Interviewer: What surface of the target does the binder cover?

Designer: A largely helical face of a PadR family transcriptional regulator from Orenia marismortui, where aromatic and aliphatic side chains lie among polar and charged ones. All structures and binding changes here are computed predictions, not observations.

Interviewer: The target sequence is MILISLKHGILGLLSYNDMTGYDLSKYFDQSLQFFWNAQKSQIYRDLGNLEEKEFVESNIVHQKGKPDKKVYSITKNGEEELVNWINQYSFEDSMKIRDSFLMRIFFSAKGNNQNLKIALQEYIQQHQIYLDNLDNIKKKYIKEDYLEDSNDYIYWAMSIKKGYYNFKANIEWANDILEMLDDL

The starting binder, a 72-residue minibinder, is NYSLSEFYLRMAFFIAFMIKLRKKIKENSKNGKIKNPYQLSDKTQKEVKQDKKDILDDFGGLLKEEDFDFFF

Do the binder mutations S5I, M18V and D69M strengthen binding?

Designer: No, predicted binding gets weaker. In the first helix, I5 loses serine's hydrogen bond to target H127, and V18 trades target Y16 and Y27 for W156. In the tail, M69 gives up a hydrogen bond to target Y22 and a salt bridge to target K26. Any of these could contribute.

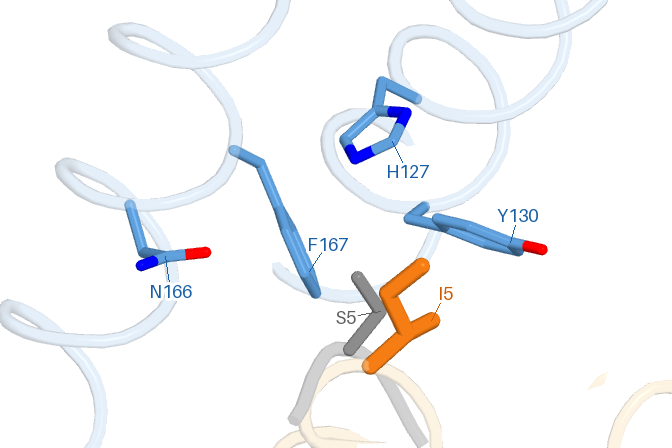
S5I beside target H127, Y130 and F167, with the old side chain gray, the new one orange and target residues blue. Dashes in these pictures mark polar contacts in a single prediction; the description keeps to bonds found in a majority of the models.

Interviewer: How do N1M and D69E alter the interaction?

Designer: They leave the predicted interaction essentially unaltered. Residue 1 only grazes target Q33 either way. The longer E69 loses aspartate's bonds to target Y22 and K26, so these seem dispensable here.

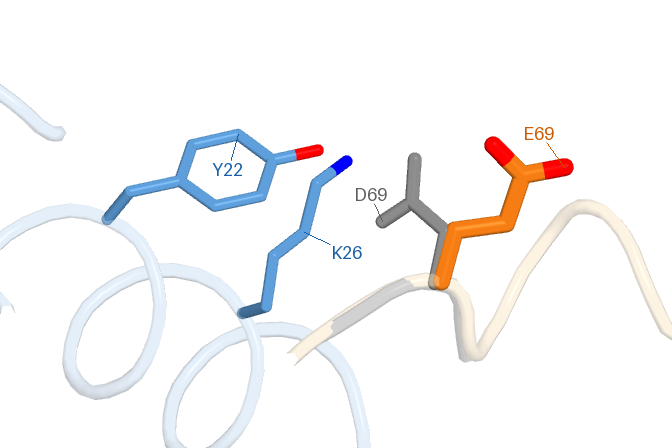
D69E beside target Y22 and K26.

Interviewer: Could Y2F and M18Q boost binding?

Designer: Yes, the model expects a boost, and this variant becomes the parent sequence. Near the N-terminus, F2 loses tyrosine's hydrogen bond to the target Q33 backbone and lies against target Q30 and Q33. Q18 keeps touching target Y16, reaches W156 and hydrogen-bonds to N17 and Y27. Its amide may suit this partly polar spot better than methionine, though neither mutation is tested alone.

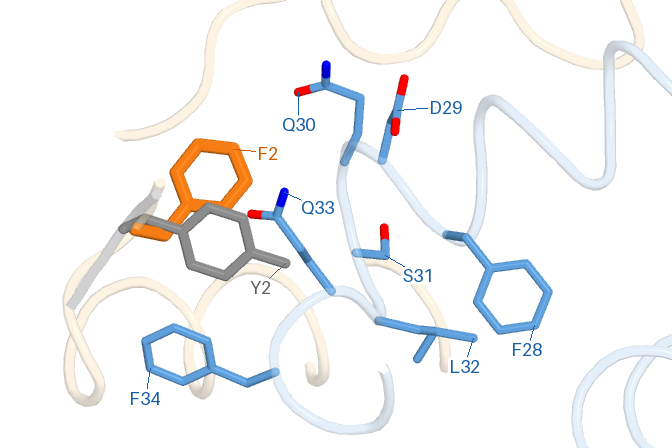
Y2F beside target Q30, Q33 and F34.

Interviewer: What do E27K and D54N do to affinity?

Designer: Nothing meaningful; predicted affinity holds steady. K27 only brushes target L147, and residue 54, in the second helix, stays at the fringe of target Y141. Charge probably matters little at such marginal contacts.

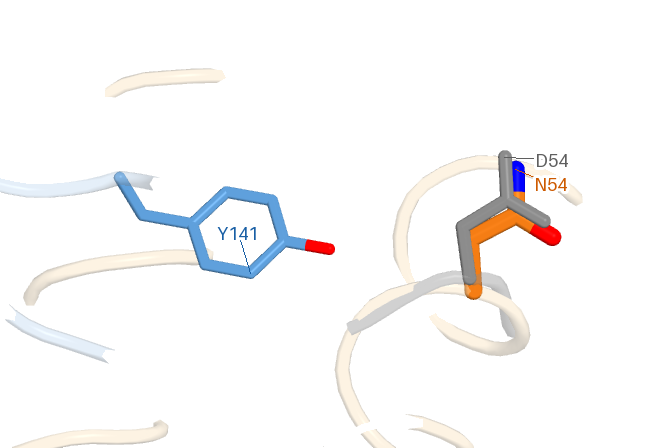
D54N beside target Y141.

Interviewer: Do Y8F, K23E and N36S impair binding?

Designer: No, binding is predicted to stay intact. F8 rests on target K162, G163, N166 and F167 just as tyrosine does, suggesting the hydroxyl is unnecessary. E23 picks up target Y146, and loop residue 36 stays against target D18.

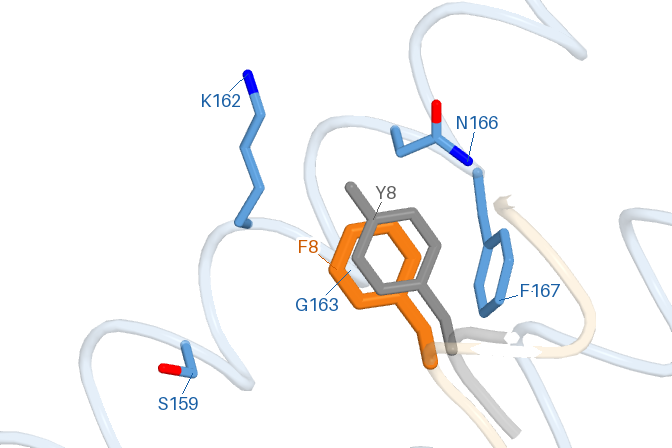
Y8F beside target K162, G163, N166 and F167.

Interviewer: Would F2P with Y8F be a gain or a loss?

Designer: Neither, by the prediction. F8 again keeps its contacts. P2 leaves target Q30 and hardly reaches Q33, so a ring at binder position 2 looks optional.

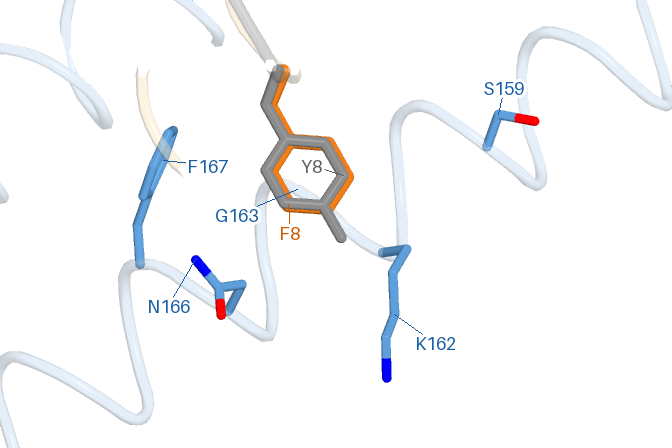
Y8F near target S159, G163 and F167.

Interviewer: Do R10F and I55M strengthen binding?

Designer: No, computed binding weakens. Binder R10 hydrogen-bonds to the side chain and backbone of target Q30. F10 lies against target Y27, Q30 and S31 but cannot form those bonds. Since M55 keeps isoleucine's contact with target Y141, the arginine's loss is the likelier cause.

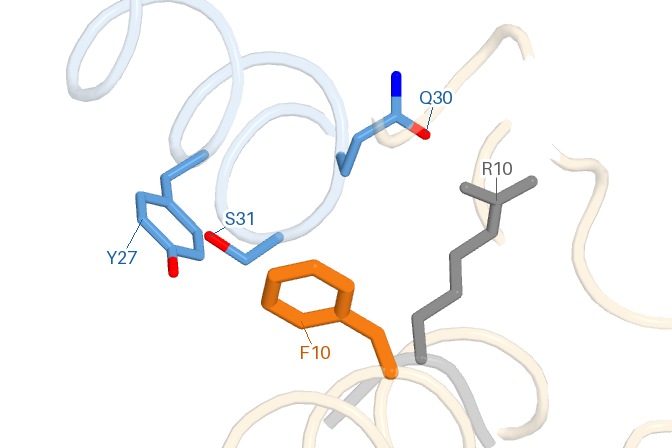
R10F beside target Y27, Q30 and S31.

Interviewer: How do K35I and F68E alter the interaction?

Designer: The modelled interaction is about the same. In the binder's middle loop, I35 loses a backbone hydrogen bond to target D18, while E68 in the tail lets go of target Q30. Both contacts seem expendable, unless a new hydrogen bond from binder Q45 to target Q63 compensates.

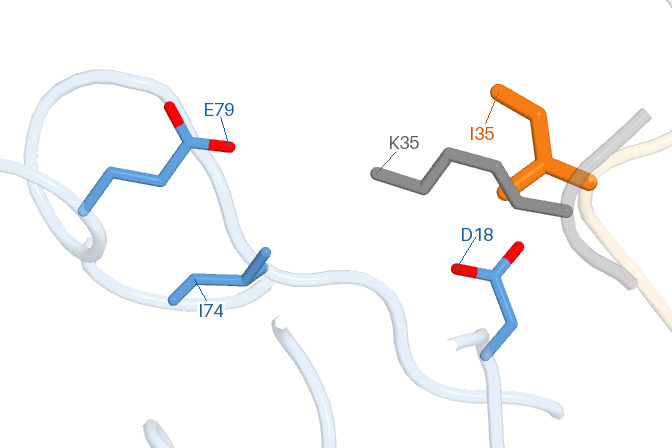
K35I with target D18, I74 and E79.

Interviewer: Could F7W and Q45Y boost binding?

Designer: No, predicted binding stays level. W7 keeps the aromatic contact with target F34 and F35, and hydrogen-bonds to the target S31 backbone. Y45 loses glutamine's hydrogen bond to target K66. The larger ring at 7 apparently fits, with no net benefit in this pairing.

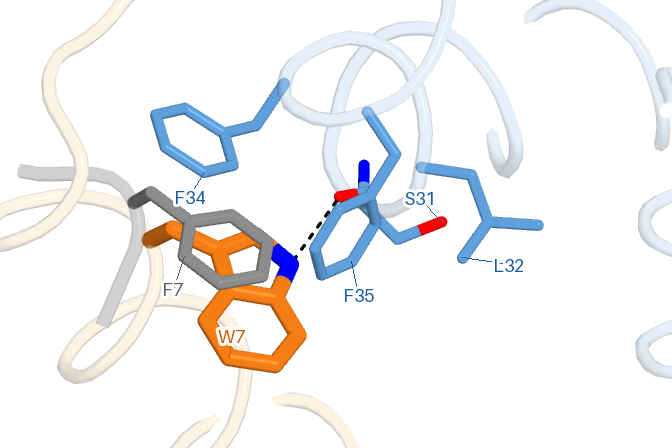
F7W beside target S31, F34 and F35.

Interviewer: What do L4K and D69E do to affinity?

Designer: They lower the predicted affinity. K4 hydrogen-bonds to the target R98 backbone but abandons leucine's nonpolar contact with target F34. E69 again loses its bonds to target Y22 and K26. That was tolerated in an earlier variant, so suspicion falls on the charge at 4.

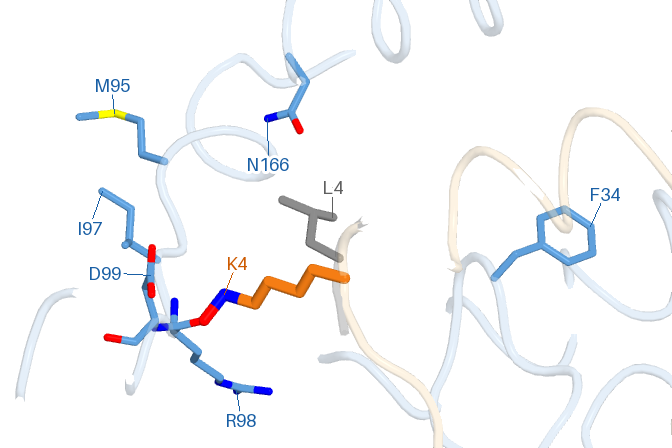
L4K beside target F34, I97 and R98.

Interviewer: Do D54E and F71I impair binding?

Designer: No, modelled binding is left intact. E54 remains peripheral to target Y141. I71 keeps phenylalanine's contacts with target M19, D23 and Y27, including the backbone hydrogen bond to D23, so an aliphatic group seems sufficient there.

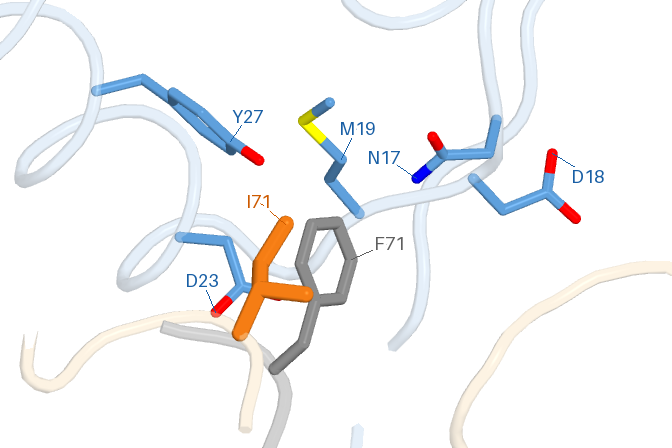
F71I beside target M19, D23 and Y27.

Interviewer: Would L9F and F59Y be a gain or a loss?

Designer: A predicted gain, and this becomes the parent sequence. Residue 9 keeps target Y130 and exchanges F167 for N133, while Y59 stays on target N133 and I137. Binder S5 also gains a hydrogen bond to target N166. The two larger side chains may fill the space along this target helix better, but their shares cannot be separated.

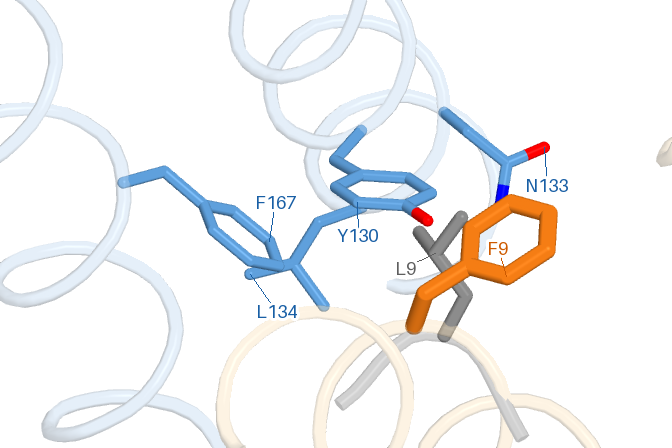
L9F beside target Y130, N133 and F167.

Interviewer: Do Y8F, D57K and D67E strengthen binding?

Designer: Yes, predicted binding strengthens, and all three enter the parent sequence. F8 keeps the same neighbours, and residue 57 has no lasting target contact before or after. E67 stays on target Q30 and adds a backbone hydrogen bond to target K26, while binder A12 settles against target I137. Earlier variants with Y8F were neutral, which hints at the other mutations without proving it.

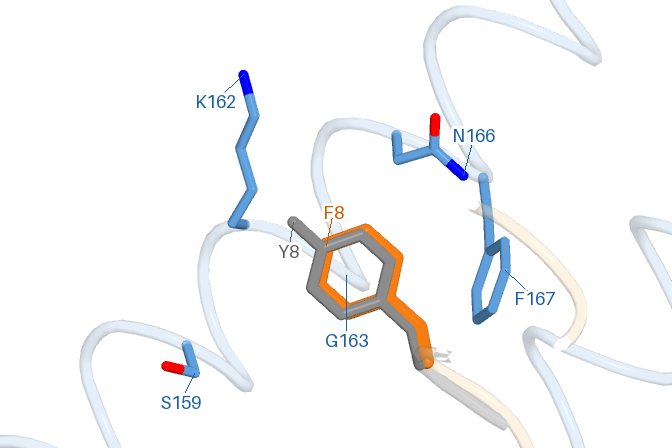
Y8F against target K162, G163, N166 and F167.

Interviewer: How do F17W and K35L alter the interaction?

Designer: The predicted interaction is diminished. W17 presses on target Y27, which phenylalanine only skims, and binder I19 loses target Y146. L35 loses the backbone bond to target D18, but so did I35 without evident harm. Tryptophan's bulk may therefore be unsettling the first helix.

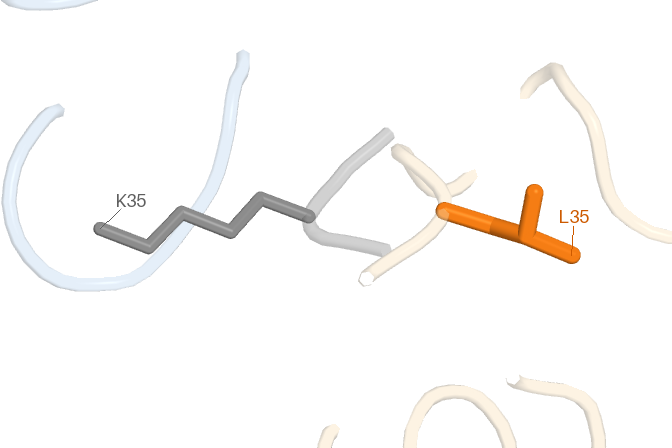
K35L, with the old binder laid onto the new pose and no target residue close enough to draw.

Interviewer: Could F7I and E66P boost binding?

Designer: No, the model expects reduced binding. I7 keeps target F34 but loses F35, which both phenylalanine and tryptophan reach, and binder L4 slips off target F34. P66 loses only a faint contact with target K26, though proline could also constrain the tail.

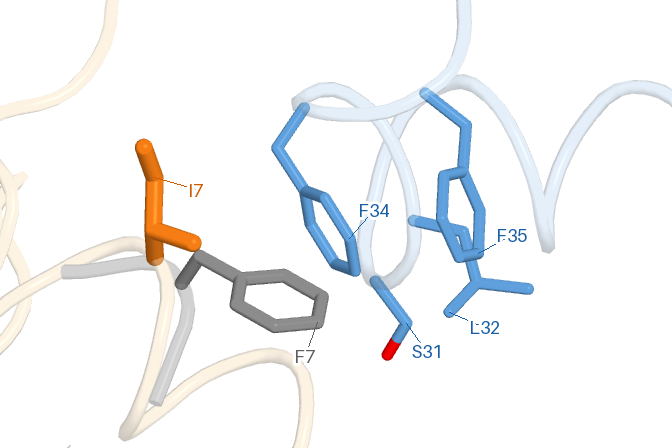
F7I beside target F34 and F35.

Interviewer: What do F9L and Y59F do to affinity?

Designer: They lower predicted affinity sharply. Both restore starting residues, yet L9 still touches target Y130 and N133, and F59 target N133 and I137. Elsewhere, binder S5 loses its bond to target N166, and binder A12 leaves target I137. The direct contacts don't explain so large a drop, but it supports the value of F9 and Y59 as a pair.

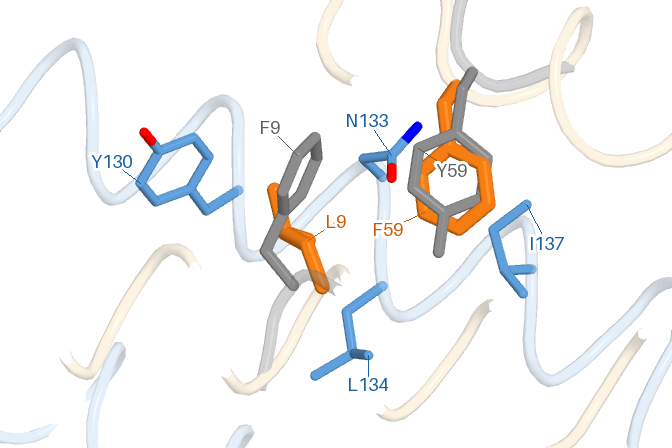
F9L and Y59F beside target Y130, N133 and I137.

Interviewer: Do F8M and D54F impair binding?

Designer: Yes, predicted binding is severely impaired. In the parent sequence, F8 covers target K162, G163, N166 and F167, and D54 makes a backbone hydrogen bond to target Y141. The variant yields no reliable bound structure, so its contacts are unknown. Losing a flat ring over the glycine could be responsible, as could a bulky nonpolar group at 54.

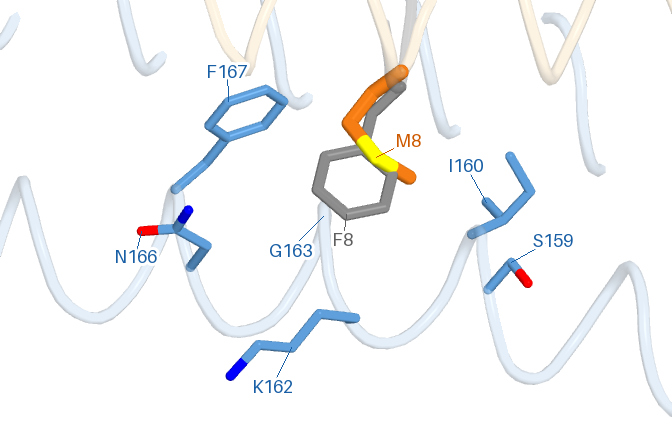
F8M with target K162, G163, N166 and F167.

Interviewer: Which design comes out best overall?

Designer: The one carrying Y2F, Y8F, L9F, M18Q, D57K, F59Y and D67E. It is predicted to bind far better than the start, with a confidently modelled interface.

Its sequence is NFSLSEFFFRMAFFIAFQIKLRKKIKENSKNGKIKNPYQLSDKTQKEVKQDKKDILKDYGGLLKEEEFDFFF

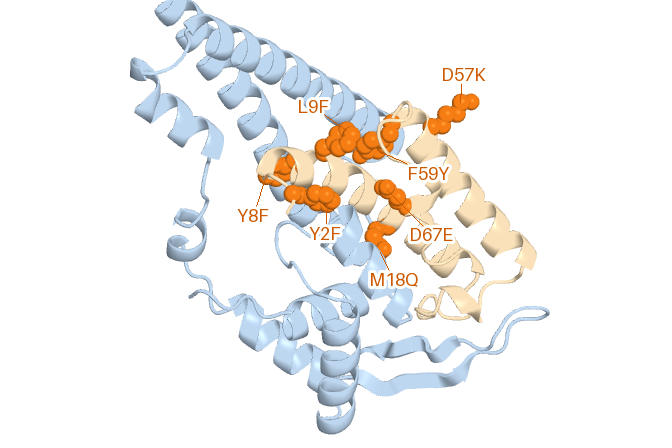
The final complex, with the target pale blue, the binder pale orange and side chains that differ from the start as orange spheres.

Interviewer: What does this target want from a binder?

Designer: The predictions favor a first helix rich in rings: an aromatic at 7 against target F34 and F35, another at 8 over target G163, and F9 paired with Y59 around target Y130, N133 and I137. Leucine at 4 suits target F34. Binder F14, I15 and I19, never varied, extend the nonpolar contact to target Y27, I142 and W156.

Among polar side chains, they favor S5 by target H127 and N166, R10 by target Q30, and Q18 by target N17 and Y27. Binder positions 2, 35, 68 and 71 appear more forgiving.

They disfavor reverting 9 and 59 together. More tentatively, since mutations come in groups, they argue against a charge at 4, nonaromatic residues at 7 or 8, phenylalanine at 10 or 54, and tryptophan at 17.